Antibody substitutions against a Streptomyces STAS domain-containing protein

The most distinctive residue of this site is a loop aspartate, flanked by another aspartate and a glutamate, with an arginine next in line. Most of the remaining site on this Streptomyces STAS domain-containing protein lies along strands. The binder is an antibody Fv. Every structure and outcome here comes from computation, and no affinity has been measured.

Target sequence: MTTSTSPGQQLPLAISADDERVIVTFHGVLYSSMALALEEQLQDPRLSGSREWLFDMGAVERIDLVCAYALLRVAGAAAAPSVRVTHANRRVERTLHHAGLHAVATFDA

Starting Fv: VH: QVQLVQSGAEVKKPGASVKVSCKASGYTFNHYGMHWVRQAPGQRPEWMGWIETALGVTKYSQKFQDRVNLTRDTSASTVFMELINLRFEDTAIYYCIRMPEDAPWGQGTLVTVSS VL: EIVLTQSPLSLPVTLGQPASISCRSSQDLLFSGGNTYLNWFQQRPGQSPRRLIYKVSNRASGVPDRFSGSGSGTDFTLRISRVEAEDIGVYYCMQSRQRPYTFGQGTRLEIK

Backbone model:
């Protein structure tokens, strides 16, 4: 069992390019304690180099409100002109909406 | 230079399984997912699924969902596609594809299912 | 799932003449931010497909400028301004707007 990880491996997300857009795939639970690290990891050049971001929430069980605000701050930056959230369960969607993410992101049904 | 090198051709009997490898080089493996398509003789390519390589999260076409399994070995920069319970109609060339940009395809792996 | 229909399925052409291939989608391929995810691939005999065009009209690296793409919504066109012998093969449109990604039937381009 490996105990040491690269920076960012502690967070339940991965950033990947897929056909001319960037997907951030989240999973598990996004706890309040992760919010600062989340903002730092989402400064990744792959995101700032793309005009389309897709937040895939399909494997997310729950997101704490502090993390939802972190996503709002990242998505509201001038370098992120189009942000979409997909597959969020009802609990996750409610929290993201409560944080105001719908003001800067489109939610897919 | 991006390269996707696949394992060699396979001949299988109906009911068997096959596992095709796709070794990637020339780019940061964990920054891109890997798609798999197949192309039966004289047919259009057919998308089978995709794997996100850092976490191993997969998405599959509904048609293949019950028979395909995508995995990866991050340390070897390699993705694997396993297809089980093979049928004659699974005879095809199987390709890995890394998107976006030029969207390079592997050289293809012919899987022939015959009795 | 999104169905792509190509026309014609067989396209005999004379060297040096233009060629045009149509692709019609069962659904609008516009995604977020104004991007439309329609691709064109070329498959030469015995080879893996190669991407020619992405997002309707952008040429992939190394693709000659005699290839161009156009269209919007559900109707798209690949044009070759002057056909060369190396252009023989099958051309596929492909949508990456949503999974499963789907391909058109293919257009076989042959020299008369």
């Amino acid at each position: 069992m490996t105990t040491s990880t690269s920076p960012g491996q502690q967070l339940p997300l991965a950033i990947s390019a897929d056909d001319e857009r960037v997907i951030v795939t989240f999973h598990g639970v996004l706890y309040s304690s992760m919010a600062l690290a989340l903002e730092e990891q989402l400064q990744d050049p792959r995101l700032s180099g793309s005009r389309e971001w897709l937040f895939d929430m399909g494997a997310v069980e729950r997101i704490d409100l502090v993390c939802a605000y972190a996503l709002l701050r990242v998505a509201g930056a001038a370098a992120a002109p189009s942000v979409r959230v997909t597959h969020a369960n009802r609990r996750v969607e409610r929290t993201l909406h409560h944080a105001g993410l719908h003001a800067v992101a489109t939610f897919d049904a | 230079q991006v390269q996707l090198v696949q394992s060699g051709a396979e001949v299988k009997k109906p009911g068997a399984s096959v596992k095709v490898s796709c070794k990637a080089s020339g780019y940061t493996f964990n920054h891109y997912g890997m798609h798999w398509v197949r192309q039966a003789p004289g047919q259009r390519p057919e998308w089978m699924g995709w794997i996100e390589t850092a976490l191993g999260v997969t998405k599959y076409s509904q048609k293949f969902q019950d028979r395909v399994n995508l995995t990866r070995d991050t340390s070897a920069s390699t993705v694997f596609m396993e297809l089980i319970n093979l049928r004659f109609e699974d005879t095809a060339i199987y390709y890995c594809i890394r998107m976006p940009e030029d969207a390079p395809w592997g050289q293809g792996t012919l899987v022939t299912v015959s009795s | 799932e999104i169905v792509l229909t190509q026309s014609p399925l067989s396209l005999p052409v004379t060297l040096g003449q233009p060629a045009s291939i149509s692709c019609r989608s069962s659904q609008d391929l516009l995604f977020s931010g104004g991007n439309t995810y329609l691709n064109w691939f070329q498959q030469r005999p015995g080879q893996s497909p190669r991407r020619l065009i992405y997002k309707v009209s952008n040429r992939a690296s190394g693709v000659p400028d005699r290839f161009s793409g156009s269209g919007s919504g559900t109707d798209f066109t690949l044009r070759i301004s002057r056909v060369e012998a190396e252009d023989i093969g099958v051309y596929y449109c492909m949508q990456s707007r949503q999974r499963p990604y789907t391909f058109g039937q293919g257009t076989r381009l042959e020299i008369k």

Binder residues carry H: or L: for the heavy or light chain, and unprefixed residues belong to the target. Numbering is sequential along each chain and follows no antibody scheme. Each design is built on the reference, meaning the best design so far, and compared with it.

H:H31E, in CDR-H1, is predicted to impair binding. The histidine makes a backbone-to-backbone hydrogen bond with A17 and rests against the helix residue R46. Glutamate keeps both contacts but forms no salt bridge with the arginine. The contacts do not explain the loss, though extra negative charge may be unwelcome at such an acidic site.

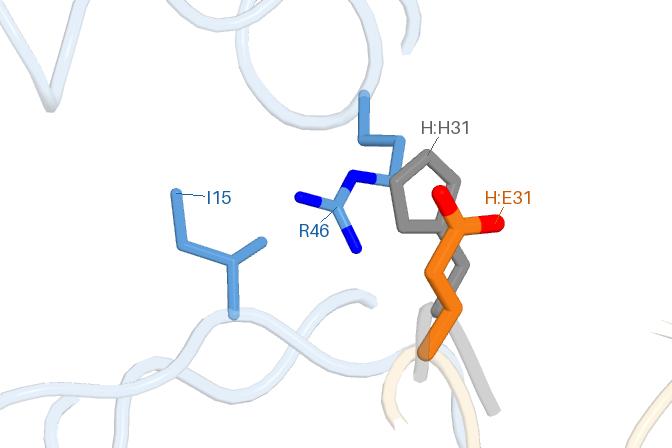
H:H31E near I15 and R46, with the old side chain in gray, the new one in orange and target residues in blue. Dashes in these pictures mark polar contacts in a single prediction; the discussion ignores those that don't recur across predictions.

L:S32R/L:Y54T ranks lower. In CDR-L1, the serine's hydrogen bond to S82 gives way to a backbone bond, and the arginine also bonds to T106. In the framework, threonine loses the tyrosine's contact with E20. L:K55 gains a salt bridge to E20, but the hydrogen bonds from L:G33 to S82 and from L:Y101 to R21 disappear. Either substitution could be responsible.

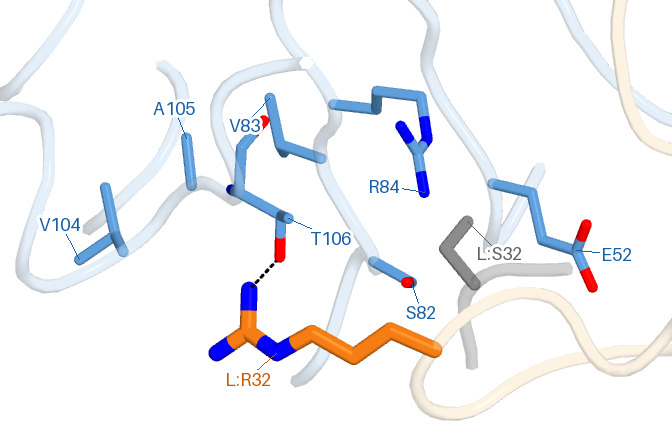
L:S32R with the target's E52, S82, R84 and T106.

For H:P100R/L:V56A, the predicted effect is negative. The CDR-H3 proline lies against A17, D19 and E20. Arginine keeps A17 and E20 and bonds to the R21 backbone, yet finds no salt bridge among the acids. Position L:56, in CDR-L2, has no steady target contact either way. New backbone bonds reach S16 and D19, while L:N35 stops packing against the target's E52. The arginine may be too bulky, but the pair cannot be separated.

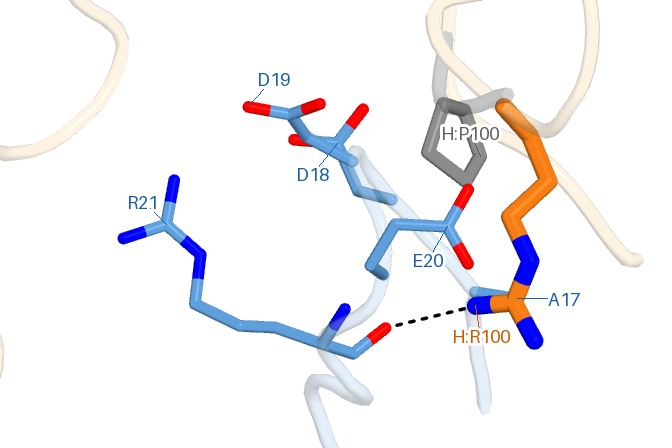
H:P100R with target residues A17 through R21.

L:S96D is predicted to weaken binding by a large margin. This CDR-L3 serine touches D19, hydrogen bonds to it, and binds R21 through its backbone. With aspartate, the complex has no reliable modelled arrangement, so the new contacts are unknown. A likely cause is a carboxylate forced against that of D19.

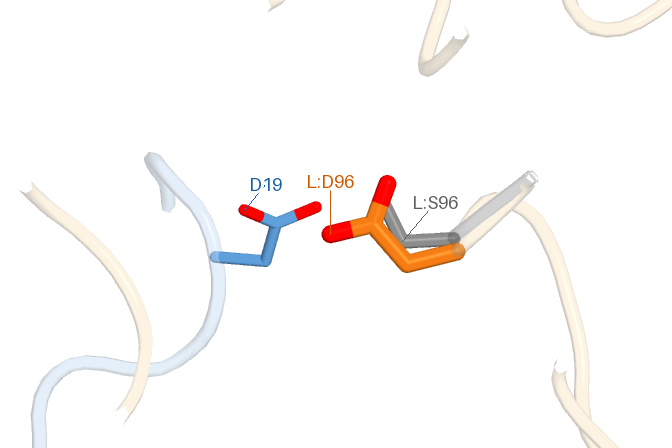
L:S96D beside D19, with the variant overlaid on the earlier design's pose.

H:K59H is predicted to improve binding. The CDR-H2 lysine forms a salt bridge with D56. Histidine replaces that with a hydrogen bond and packs against both D56 and H87, while L:Y37 gains a bond to the E20 backbone. The ring seems to suit this spot because it offers a polar group and a flat packing surface together. This design becomes the reference.

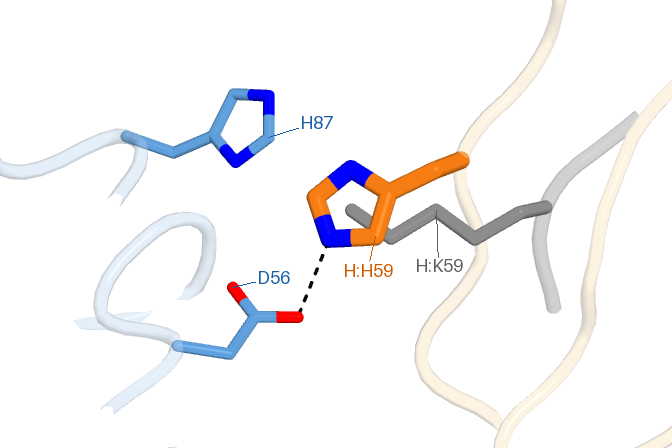
H:K59H with D56 and H87.

L:S32G is computed to be favorable. Glycine gives up the serine's hydrogen bond and only grazes S82. Its neighbor L:F31 gains a backbone bond to R84, while L:R97 loses one to R21. Removing the side chain may let CDR-L1 settle more comfortably against the strand. The glycine is carried forward along with H:H59.

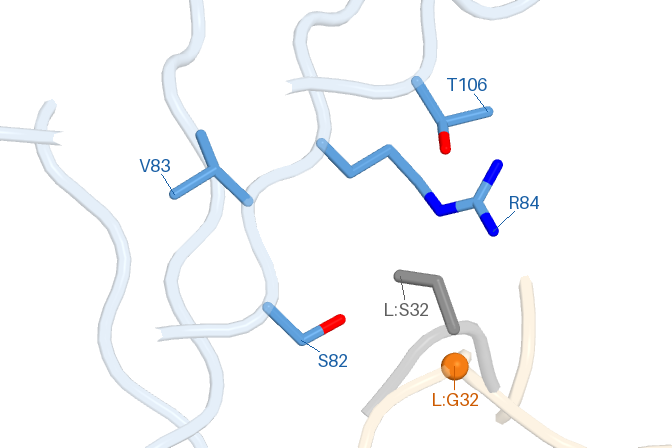
L:S32G with S82, V83, R84 and T106.

L:Y54E ranks about level with the reference. The ring's contact with E20 is lost, and the glutamate sits near the like charge of D19. H:P100 also loses packing on A17, D18 and D19. These costs may be offset by a salt bridge from L:K55 to E20 and by backbone bonds from H:M99 to D19 and from L:N35 to the target's E52. The tyrosine stays.

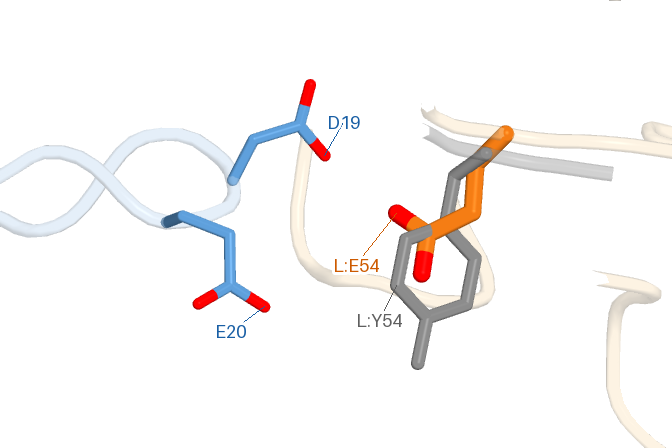
L:Y54E with D19 and E20.

H:E52N is computed to be strongly unfavorable. This CDR-H2 glutamate packs against A14 and T25. The shorter asparagine stays on T25 and even hydrogen bonds to it, but it no longer reaches A14, and H:W50 loses its contact with I23. The glutamate's length probably helps keep the loop seated across these strands, although a role for its charge cannot be excluded.

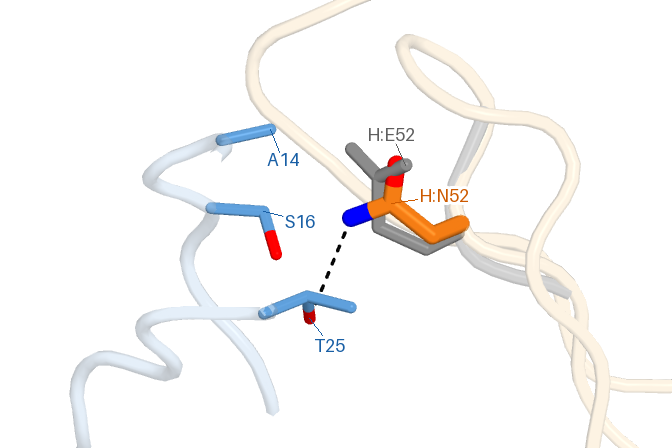
H:E52N with A14, S16 and T25.

H:Y32I has a neutral predicted effect. The CDR-H1 tyrosine rests on A17, whereas isoleucine only brushes S16 and A17. CDR-H3 loses contacts with D18 and E20, while CDR-L1 gains backbone bonds to the target's E52 and packing on E20. The ring appears replaceable, but with nothing gained the reference is unchanged.

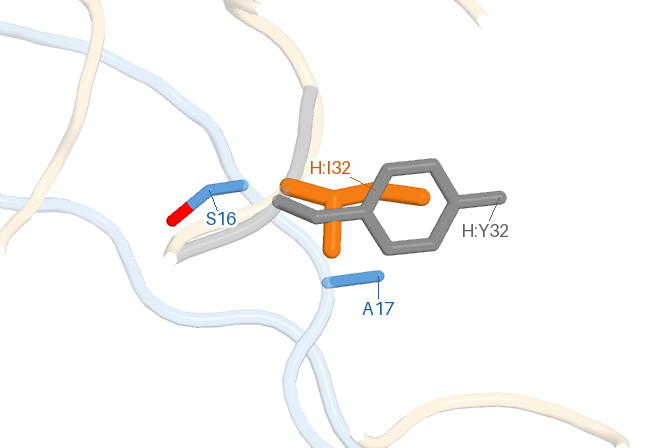
H:Y32I with S16 and A17.

L:R97Q leaves predicted binding essentially unchanged. The CDR-L3 arginine sits near R84, another positive charge. Glutamine removes that pairing but makes only glancing contact with R21 and R84, and L:F31 loses its backbone bond to R84. Either the repulsion is mild or the lost bond cancels the relief. The arginine is kept.

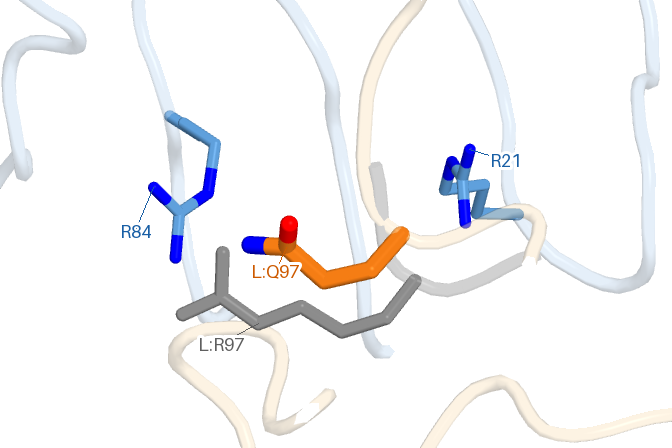
L:R97Q with R21 and R84.

L:S96G is computed to be neutral. Glycine loses the serine's hydrogen bond and packing with D19 but keeps the backbone bond to R21. CDR-L1 again picks up contacts with the target's E52 and E20 as CDR-H3 gives some up. The serine stays, but its hydroxyl looks dispensable. That suggests aspartate's large penalty here comes from the charge or bulk it adds.

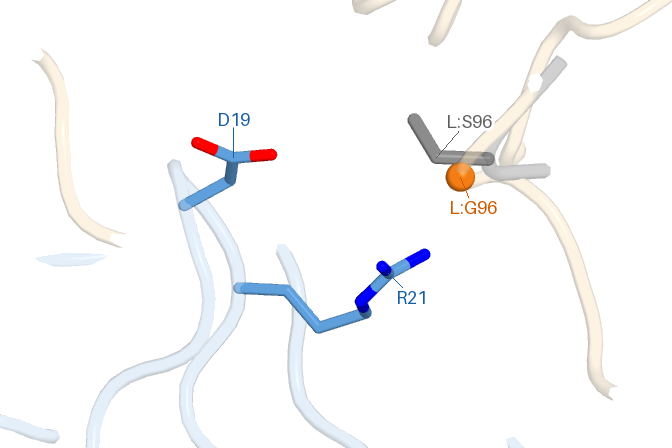
L:S96G with D19 and R21.

H:L55T ranks far lower. In the reference, this CDR-H2 leucine spans L13, A14, T25 and H27, and threonine retains only H27. A shorter, more polar side chain that branches close to the backbone presumably cannot cover the nonpolar patch at L13 and A14. As with H:E52N, a large predicted loss accompanies withdrawal from A14.

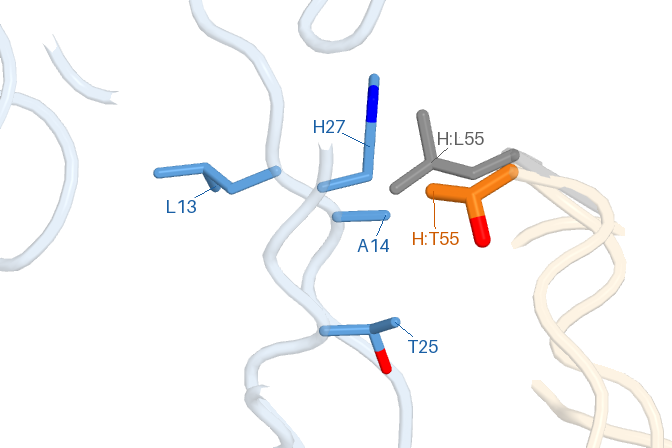
H:L55T with L13, A14, T25 and H27.

H:P100G/L:Y101S is predicted to strengthen binding. The proline packs along A17 through E20, while glycine just skims D19 and E20. In CDR-L3, serine gives up the tyrosine's hydrogen bonds to D18 and R21 and has no steady target contact. E20 loses its bonds to H:E101, L:Y37 and L:R51 but gains a salt bridge with L:K55. H:M99 forms a backbone-to-backbone bond with D19, and L:R97 regains its backbone bond to R21.

Smaller side chains may give the acidic loop room to sit better, though neither substitution can be credited alone. Both enter the reference.

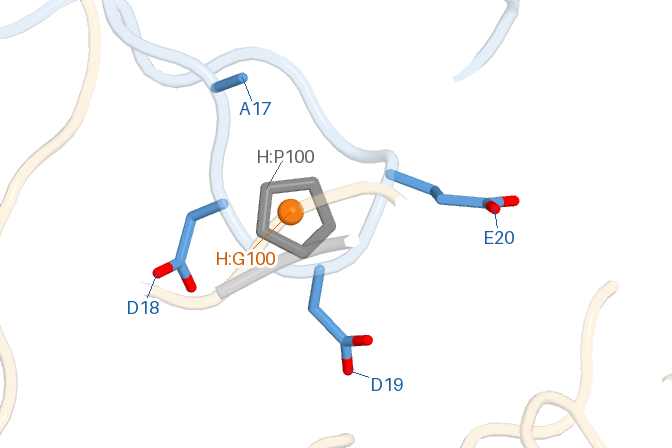
H:P100G with A17, D18, D19 and E20.

L:F31I ranks roughly the same. The CDR-L1 phenylalanine lies against the target's R21, E52 and R84, and isoleucine holds on to the latter two. Contacts from H:V57 to H27, H:M99 to D19 and L:G33 to S82 fall away, while L:R99 forms a salt bridge with D18 and L:K55 packs on E20. A branched hydrophobic side chain seems adequate here, but the phenylalanine remains.

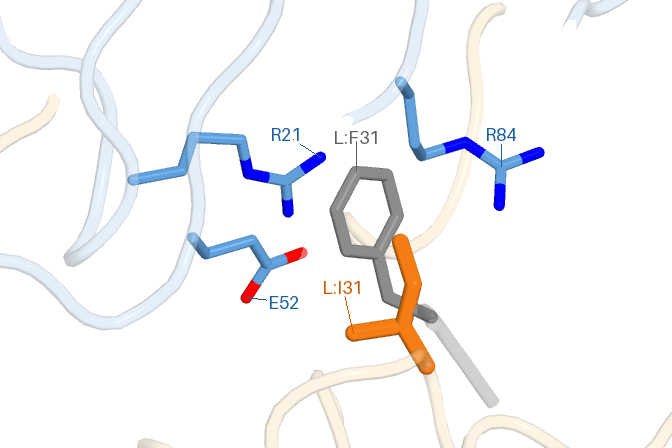
L:F31I with the target's R21, E52 and R84.

L:Y54F makes no appreciable predicted difference and is not kept. Without the hydroxyl, the ring has only faint contact with E20. L:K55 packs against that residue, and L:G33 adds a backbone bond to the target's E52. Since glutamate is also tolerated, this framework position appears to contribute little.

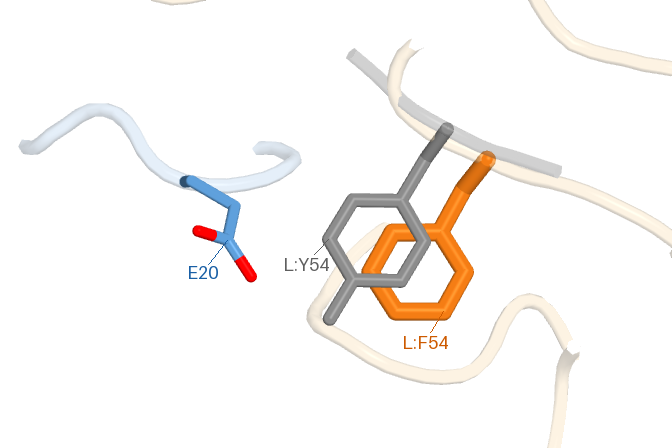
L:Y54F beside E20.

H:H59K, which restores the starting residue, is predicted to impair binding. Lysine forms a salt bridge with D56 and a hydrogen bond to H87, but lacks the ring's packing on both. L:R99 moves its own salt bridge from D56 to D18, and H:L55 gains contact with H27. Histidine is thus favored in two different backgrounds, which supports the idea that its packing is worth more here than lysine's charge.

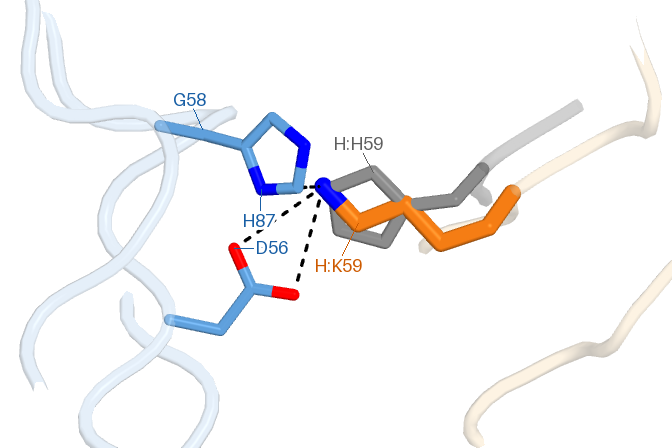
H:H59K with D56, G58 and H87.

The best design overall combines H:K59H/H:P100G/L:S32G/L:Y101S. It ranks far higher than the starting Fv, and its interface is predicted with confidence.

Final Fv: VH: QVQLVQSGAEVKKPGASVKVSCKASGYTFNHYGMHWVRQAPGQRPEWMGWIETALGVTHYSQKFQDRVNLTRDTSASTVFMELINLRFEDTAIYYCIRMGEDAPWGQGTLVTVSS VL: EIVLTQSPLSLPVTLGQPASISCRSSQDLLFGGGNTYLNWFQQRPGQSPRRLIYKVSNRASGVPDRFSGSGSGTDFTLRISRVEAEDIGVYYCMQSRQRPSTFGQGTRLEIK

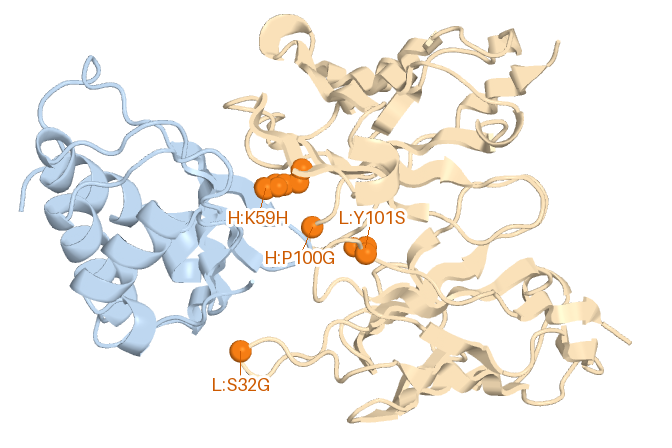
The final complex, with the target in pale blue, the binder in pale orange and side chains that differ from the start as orange spheres.

Against this target, the predictions favor a CDR-H2 that covers the strand surface. That means leucine at H:55 over L13 and A14, glutamate at H:52 across A14 and T25, and histidine at H:59 against D56 and H87. Shortening H:52 or H:55 carries a large predicted cost.

Around the acidic loop, they favor a small, uncharged residue at L:96, and glycine at H:100 paired with serine at L:101. In the final model, H:H35 bonds to D18, L:R51 pairs with D19 and L:K55 with E20, and L:N35 and L:Y37 bond to the target's E52, although none of these positions is varied. Near S82 and R84, glycine is preferred at L:32, and either phenylalanine or isoleucine serves at L:31. H:32, L:54 and L:97 tolerate the single substitutions tried.

The predictions argue most strongly against aspartate at L:96, and also against glutamate at H:31. Simply adding positive charge is not favored either, since lysine at H:59 and both paired designs that introduce arginine rank lower.